The target is an IclR-ED domain-containing protein from Nocardioidaceae, and the sequence used may be just one domain of it. The site combines an exposed β-strand edge, a largely hydrophobic helix face beside it, and the surrounding loops.

Target sequence: MHSPVGRRLPAYSTALGRAILAEHPADVREALVPDAIDPITTHTVTERDAVLAIIDKAADLGYAAESDESCIGVRCFGVALPFARPAIDGLSVAVPMSRLDGAREDFIIETLLSVKARLSMEFAHSVR

The starting design, a 64-residue minibinder: MIKIYRKKGGNEIPHAPEDIEIKVVVNLYQAKPDEKIFEIIAEEMIKLLEKLGIDDAEIYFYEN

Predicted structure:
């Protein structure tokens, strides 16, 4: 059985959503991560403090990544896009782990960070 | 073939257990898309996929 089309996943359990939340103040993140987290898969991180620590790390790195949490066998990478403060736009890549190795993963991360940086230079100044 | 879809509304999270393809998802809520934004992201994502040797991916732009 597959998930229904159009079902929305909680931002705090996805790479894309975590990358966006990482651009928000810490008190906002804490308010949006509930004590009771419904697992999407058997690998979804369901401890609130662990999820908050993952988002904190995404804030430090500029991207978020997760494996098996939204779909078994898939690794996802996400970045927030710099078109609003706080961010609400994002870009993500989902790849079957069978198609990844360390070099491919590094290249995906590098490319996502590069796109974020380019868009920040070209468009974020026009927020005025 | 890399297929690009531009959809109005939504912010679908990319996954499907049995139908896993390589998916790129772009959620554009605040940026009322300048075509230049679309072109930059699409160009860079196509370059990424080509560098990875991937020609069977889908790119979704969710525009709100």
């Amino acid at each position: 059985m597959h998930s229904p089309v159009g079902r929305r996943l909680p931002a705090y359990s996805t790479a894309l959503g975590r990358a966006i939340l990482a651009e928000h103040p810490a008190d906002v993140r804490e308010a949006l991560v509930p004590d009771a987290i419904d697992p999407i898969t058997t690998h979804t991180v369901t401890e609130r403090d662990a999820v908050l620590a993952i988002i904190d790390k995404a804030a430090d790195l500029g991207y978020a990544a997760e494996s098996d949490e939204s779909c078994i066998g898939v690794r996802c990478f996400g970045v927030a896009l710099p078109f609003a403060r706080p961010a609400i736009d994002g870009l993500s890549v989902a790849v079957p782990m069978s198609r990844l190795d360390g070099a491919r993963e590094d290249f995906i991360i590098e490319t996502l960070l590069s796109v974020k940086a380019r868009l920040s230079m070209e468009f974020a100044h026009s927020v005025r | 073939m890399i297929k690009i879809y531009r959809k109005k509304g939504g912010n679908e999270i990319p996954h499907a257990p049995e139908d896993i393809e390589i998916k790129v998802v772009v959620n554009l809520y605040q940026a009322k898309p300048d075509e230049k934004i679309f072109e930059i992201i699409a160009e860079e994502m196509i370059k990424l996929l080509e560098k990875l040797g991937i020609d069977d991916a889908e790119i979704y732009f969710y525009e709100n």

The binder pairs its second strand with target Gly90, Ser92 and Ala94, lays its helix along the target helix running from Arg104 to Phe123, and drapes a long loop past target Leu9 and Cys71. All structures and changes in binding described here come from computation, not experiment. Each mutant is made from the best design so far, the reference, and compared with it. Edited residues are always the binder's, and the partners they touch are the target's.

We begin with Ile13Phe/Val24Glu/Ala31Leu. Ile13 rests on target Leu9, Val24 grazes Leu91, Ser92 and Val93, and Ala31 has no regular partner. The mutant scores below the reference. It adopts a different pose, in which Phe13 and Glu24 make no lasting contact and Leu31 only brushes Phe123 and the target's C-terminus. A charge beside a hydrophobic stretch of target strand may be unwelcome, but the three edits cannot be separated.

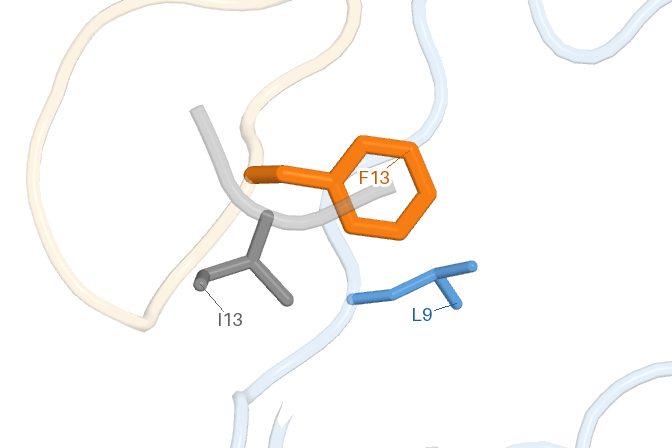
Ile13Phe and target Leu9, with the old binder laid onto the new pose; in the close-ups the old side chain is gray, the new one orange and the target's residues blue. These views use one predicted model apiece and draw its polar contacts as dashes; the discussion ignores those that don't recur across predictions.

Asn11Glu changes a loop residue that just reaches target Arg8. Predicted binding is about the same. Glu11 now lies against Arg8 but forms no salt bridge, and such an exposed contact probably offers little.

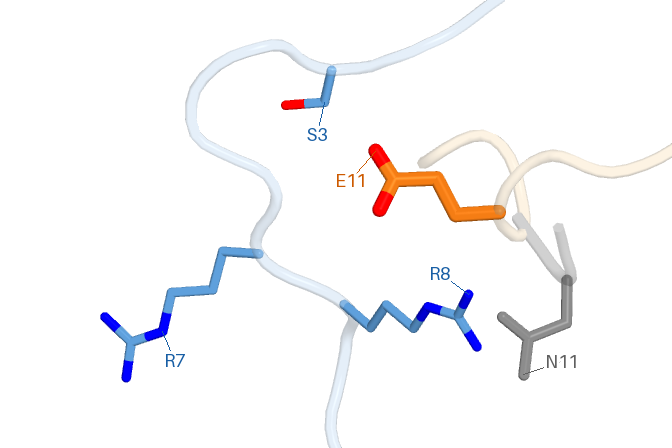
Asn11Glu with target Ser3, Arg7 and Arg8.

In Ala16Lys/Lys23Leu/Tyr29His, Ala16 starts out skimming target Cys71, Lys23 pairs its backbone with Ala94, and Tyr29 lies on Ile88 while hydrogen-bonding to Asp89 through the backbone. The mutant scores level with the reference. Lys16 finds no partner, Leu23 keeps the pairing, and His29 keeps the tyrosine's contacts and adds a hydrogen bond to the Ile88 backbone. Main-chain bonds can survive a change of side chain, which may explain the tolerance.

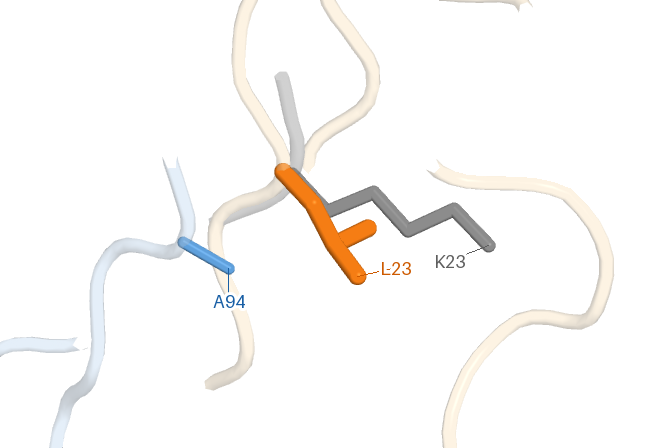
Lys23Leu with target Ala94.

Next comes Leu28Ala/Ala31Ile/Lys51Arg. Leu28 sits against target Phe83, Ala31 is free, and Lys51 leans on Phe107. This mutant is expected to be a weaker binder. Ala28 still reaches Phe83 and adds Ile88 and a backbone bond to Asp89, binder Ile31 and Val26 also meet Phe83, and Arg51 stays on Phe107. These contacts do not explain the drop, though alanine may fill the space beside Phe83 less well than leucine.

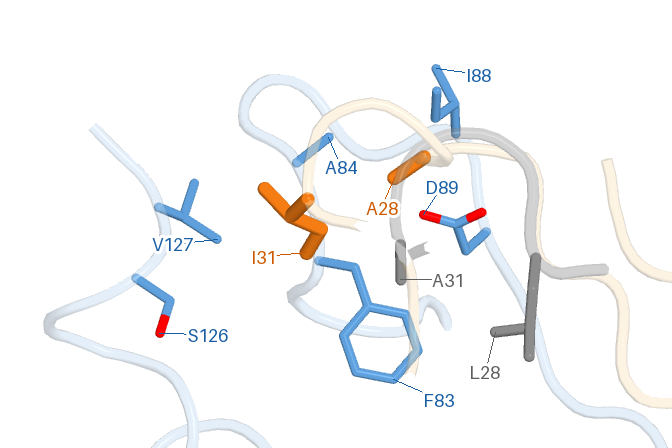
Leu28Ala and Ala31Ile with target Phe83, Ala84, Ile88, Asp89, Ser126 and Val127, the old binder laid onto the new pose.

Ile40Asp alters a helix residue that covers target Arg118, Leu119 and Phe123. The mutant scores much as the reference does. Asp40 gives up that packing and sits near the like charge of Glu122, and binder Lys36 leaves Phe123. However, the pose shifts, bringing binder His15 onto Val74, Ile20 onto Arg99 and Val26 onto Phe83, which may make up the loss.

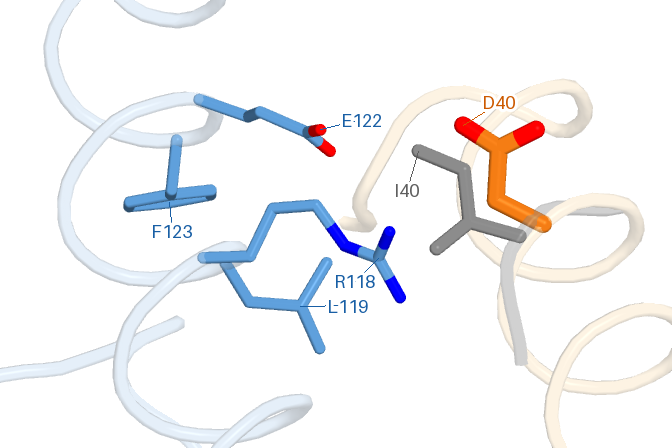
Ile40Asp with target Arg118, Leu119, Glu122 and Phe123.

Pro17Leu replaces a loop proline that touches target Cys71. The edit is expected neither to help nor to hurt. Leu17 makes the same contact, so the proline ring appears dispensable.

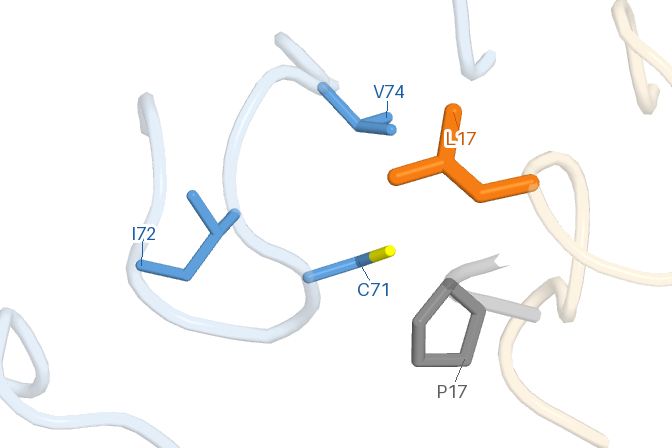
Pro17Leu with target Cys71, Ile72 and Val74.

His15Ser/Pro17Trp/Lys36Tyr changes both loop residues resting on target Cys71, along with a lysine that lies on Phe123. Predicted binding hardly moves. Ser15 and Trp17 lose steady contact with the target and binder Ile40 leaves Phe123, while Tyr36 lies against Glu122 and hydrogen-bonds to it. Either the Cys71 patch matters little or the tyrosine compensates.

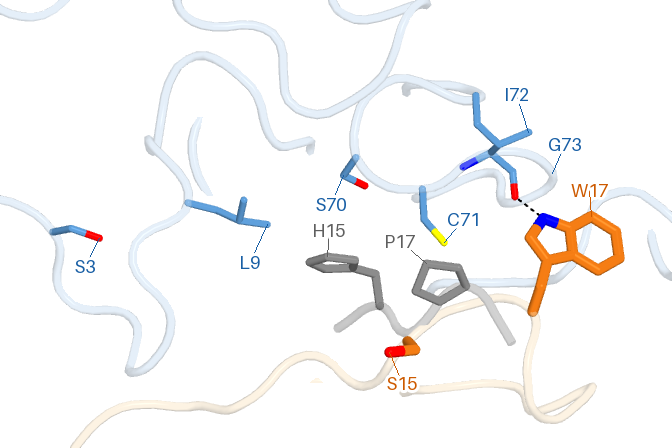
Pro17Trp and His15Ser with target Ser3, Leu9, Ser70, Cys71, Ile72 and Gly73.

Leu52Phe acts at the end of the binder helix, where leucine nestles among target Arg104, Phe107 and Ile108 and makes a backbone hydrogen bond to Arg104. The edit is expected to hurt. Phe52 keeps against Arg104 and Ile108 and reaches Leu100, but loses Phe107 and the hydrogen bond. Binder Leu48 also parts from Thr111, and Asp56 from Arg99. The rigid ring probably fits this niche poorly and unsettles its neighbours.

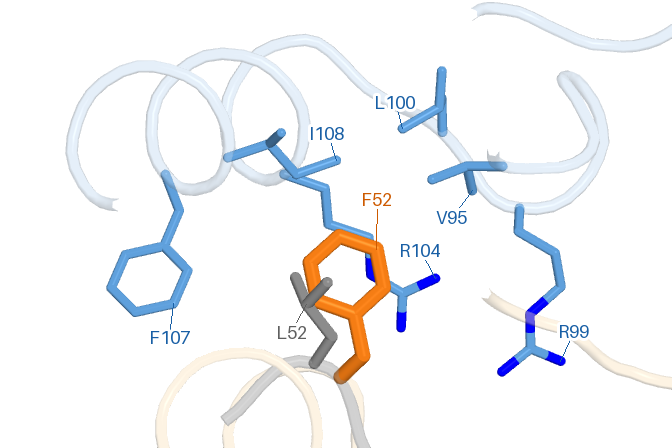
Leu52Phe with target Val95, Arg99, Leu100, Arg104, Phe107 and Ile108.

For Ile13Met/Glu21Gln/Val25Ala, the old contacts are Ile13 on target Leu9, Glu21 lightly on Ala94, and the Val25 backbone paired with Ser92. The mutant scores on a par with the reference. Met13 keeps Leu9 and adds Thr14, Gln21 grazes Pro96 and Arg99, and Ala25 preserves the pairing. In this pose, position 25 seems to contribute mainly its backbone.

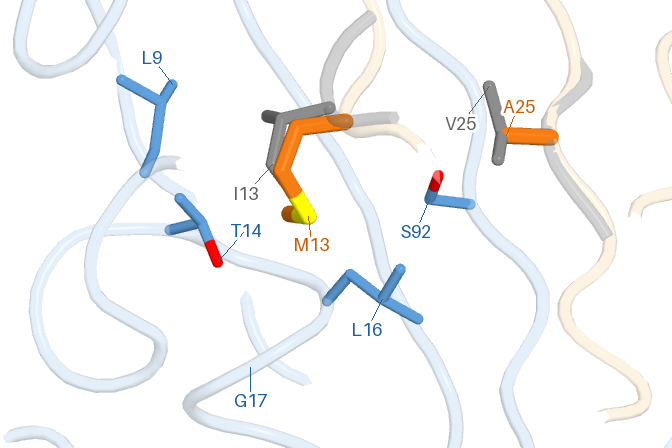
Ile13Met and Val25Ala with target Leu9, Thr14, Leu16, Gly17 and Ser92.

Asn11Ile/Ile20Val/Asn27Phe removes an asparagine brushing target Arg8, an isoleucine on Val74 and an asparagine whose backbone pairs with Gly90. Predicted binding is essentially unchanged. Ile11 has no partner and Val20 touches Cys71 as well as Val74. More strikingly, the binder strand slides by two residues, so that Val25 pairs with Ala94, Phe27 with Ser92 and Tyr29 with Gly90. Such a slide keeps side chains on the same face of the sheet, perhaps preserving a similar interface.

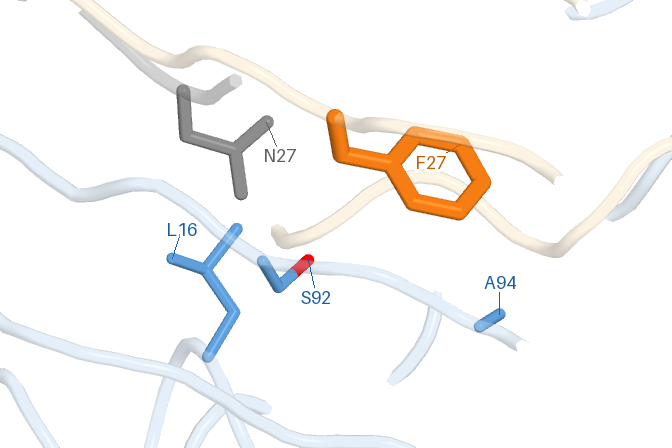
Asn27Phe with target Leu16, Ser92 and Ala94, the old binder laid onto the new pose.

Pro14Leu edits a loop residue with no consistent target contact. The mutant scores about the same. Leu14 finds no partner either, so its larger hydrophobic surface presumably goes unused.

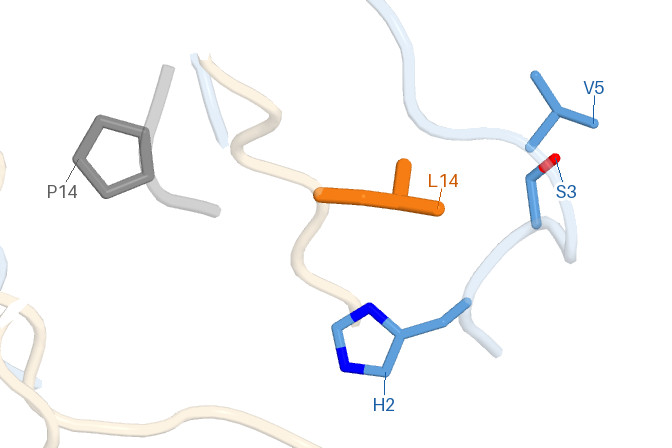
Pro14Leu with target His2, Ser3 and Val5, the old binder laid onto the new pose.

Ala16Val enlarges a residue that only skims target Cys71. No real change in binding is predicted. Val16 makes no steady contact, while target Arg99 trades its salt bridge with binder Asp56 for one with Glu21, plausibly an even exchange.

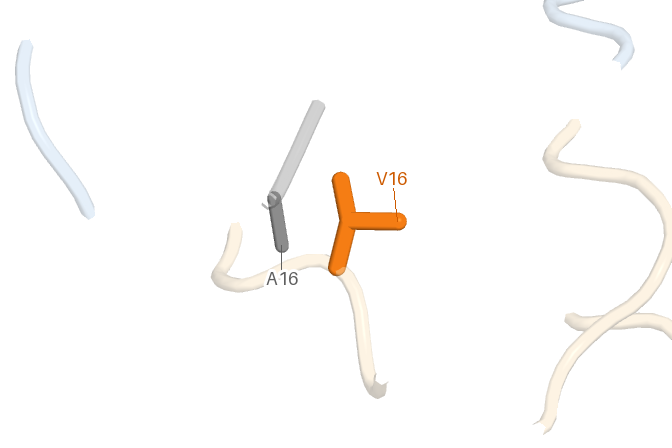
Ala16Val, with no target residue close enough to draw.

In Asn11Trp/Glu43Gln/Asp56Pro, Asn11 and Glu43 begin in glancing contact with target Arg8 and Arg118 respectively, and Asp56 in its salt bridge with Arg99. Predicted binding is far weaker. Gln43 hydrogen-bonds to Arg118, but Trp11 and Pro56 hold nothing, and binder Leu52 loses its backbone bond to Arg104. Proline is my main suspect, since it removes both the charge and a backbone NH in the binder's third strand, though no mutant tests it alone.

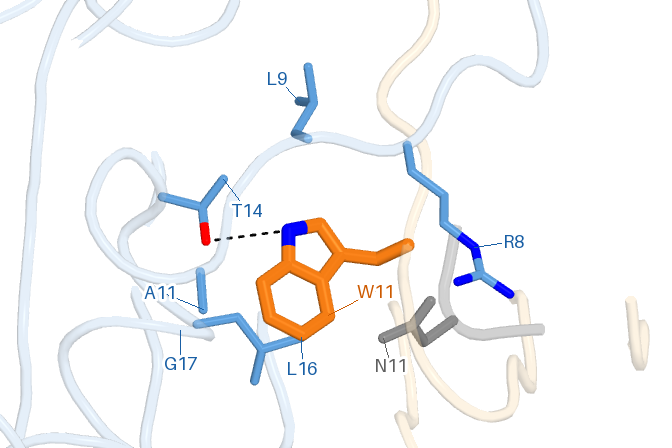
Asn11Trp with target Arg8, Leu9, Ala11, Thr14, Leu16 and Gly17.

Leu48Met changes a helix residue set against target Phe107, Ile108 and Thr111. The mutant scores above the reference and takes its place. Met48 keeps those partners and also reaches Val93 on the target strand. The longer, unbranched side chain probably fills the hydrophobic groove between the target's helix and sheet more completely.

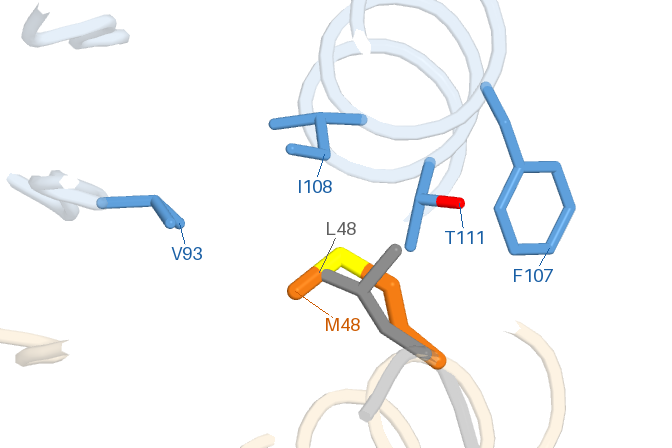
Leu48Met with target Val93, Phe107, Ile108 and Thr111.

With Met48 in place, we try Glu12Asn/Glu43Asp/Leu52Tyr. The glutamates lightly touch target Arg8 and Arg118 respectively, and Leu52 occupies its niche among Arg104, Phe107 and Ile108. The combination is expected to hurt. Asn12 meets Gly6, Asp43 loses touch with the target, and Tyr52 retains only packing on Arg104, without the hydrogen bond. The other edits may contribute, but the echo of Leu52Phe suggests that aromatic rings do not suit this position.

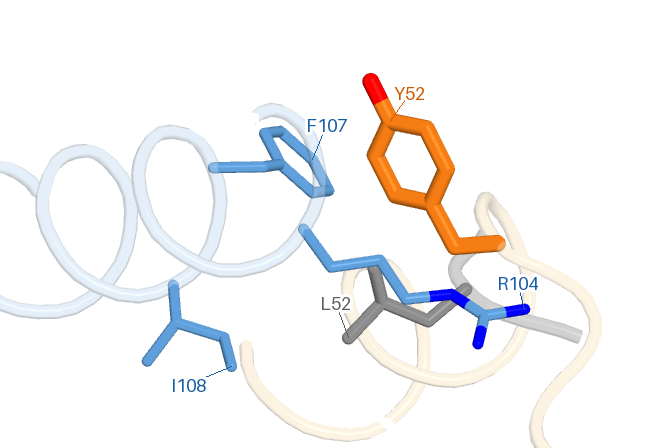
Leu52Tyr with target Arg104, Phe107 and Ile108.

Lys23Leu/Asn27Ala/Tyr29Leu is also built on the Met48 reference. Lys23 and Asn27 pair their backbones with target Ala94 and Gly90, and Tyr29 contacts Ile88 and Asp89. The mutant is expected to be a stronger binder and becomes the reference. The strand slips by one residue, so binder Val24, Val26 and Leu28 now pair with Ala94, Ser92 and Gly90. Leu23 lies on Val93 and Val95, displacing binder Ile22 from the latter, Leu29 settles on Phe83, and Ala27 just grazes Gly90 and Leu91. Binder Glu21 gains a backbone hydrogen bond to Arg99. A one-residue slip swaps which side chains face the hydrophobic surface, and leucines likely suit it better than lysine and tyrosine would. Lys23Leu appeared earlier without a gain, so the credit belongs to the combination.

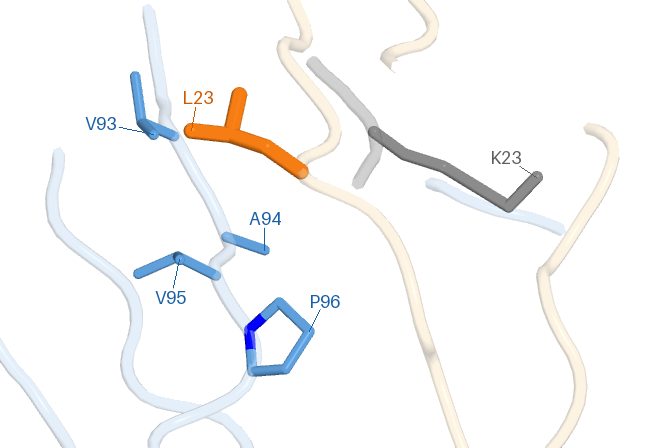
Lys23Leu with target Val93, Ala94, Val95 and Pro96, the old binder laid onto the new pose.

The best design overall thus carries Lys23Leu/Asn27Ala/Tyr29Leu/Leu48Met. It scores far above the starting design, and its interface is predicted with confidence.

Final sequence: MIKIYRKKGGNEIPHAPEDIEILVVVALLQAKPDEKIFEIIAEEMIKMLEKLGIDDAEIYFYEN

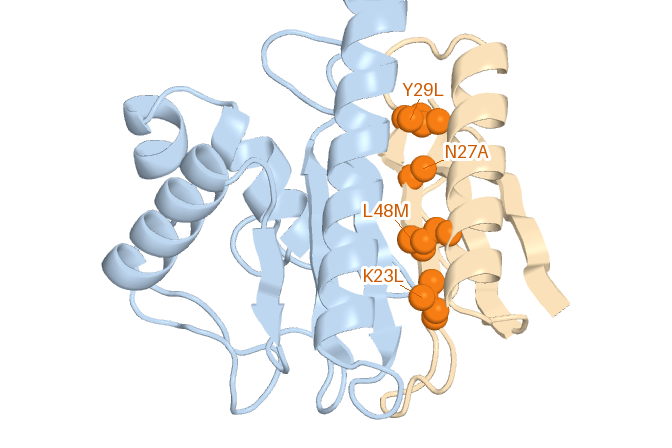
The final complex, with the target pale blue, the binder pale orange and the side chains that differ from the start as orange spheres.

The predictions favor a binder that extends the target's sheet and fills the hydrophobic groove beside it. Binder positions 24, 26 and 28 supply backbone pairing to target Ala94, Ser92 and Gly90. Around them, the favored combination is leucine at 23 for Val93 and Val95, a small residue at 27, and leucine at 29 for Phe83. On the binder helix, the predictions prefer a flexible methionine at 48 that reaches Val93, and leucine at 52 against Arg104, Phe107 and Ile108. Binder Ile37, Ile41 and Met45 cover the rest of the groove at Phe83, Leu91, Leu119 and Phe123, while Glu44 and Lys36 form salt bridges with Arg118 and Glu122 at its rim, although none of these is tested alone.

The predictions argue against aromatic rings at binder position 52 and, less certainly because other edits came with them, against proline at 56, a charge at 24 and alanine at 28. Edits confined to the binder loop from 11 to 17 make little predicted difference, so effort seems better spent on the strand and the groove.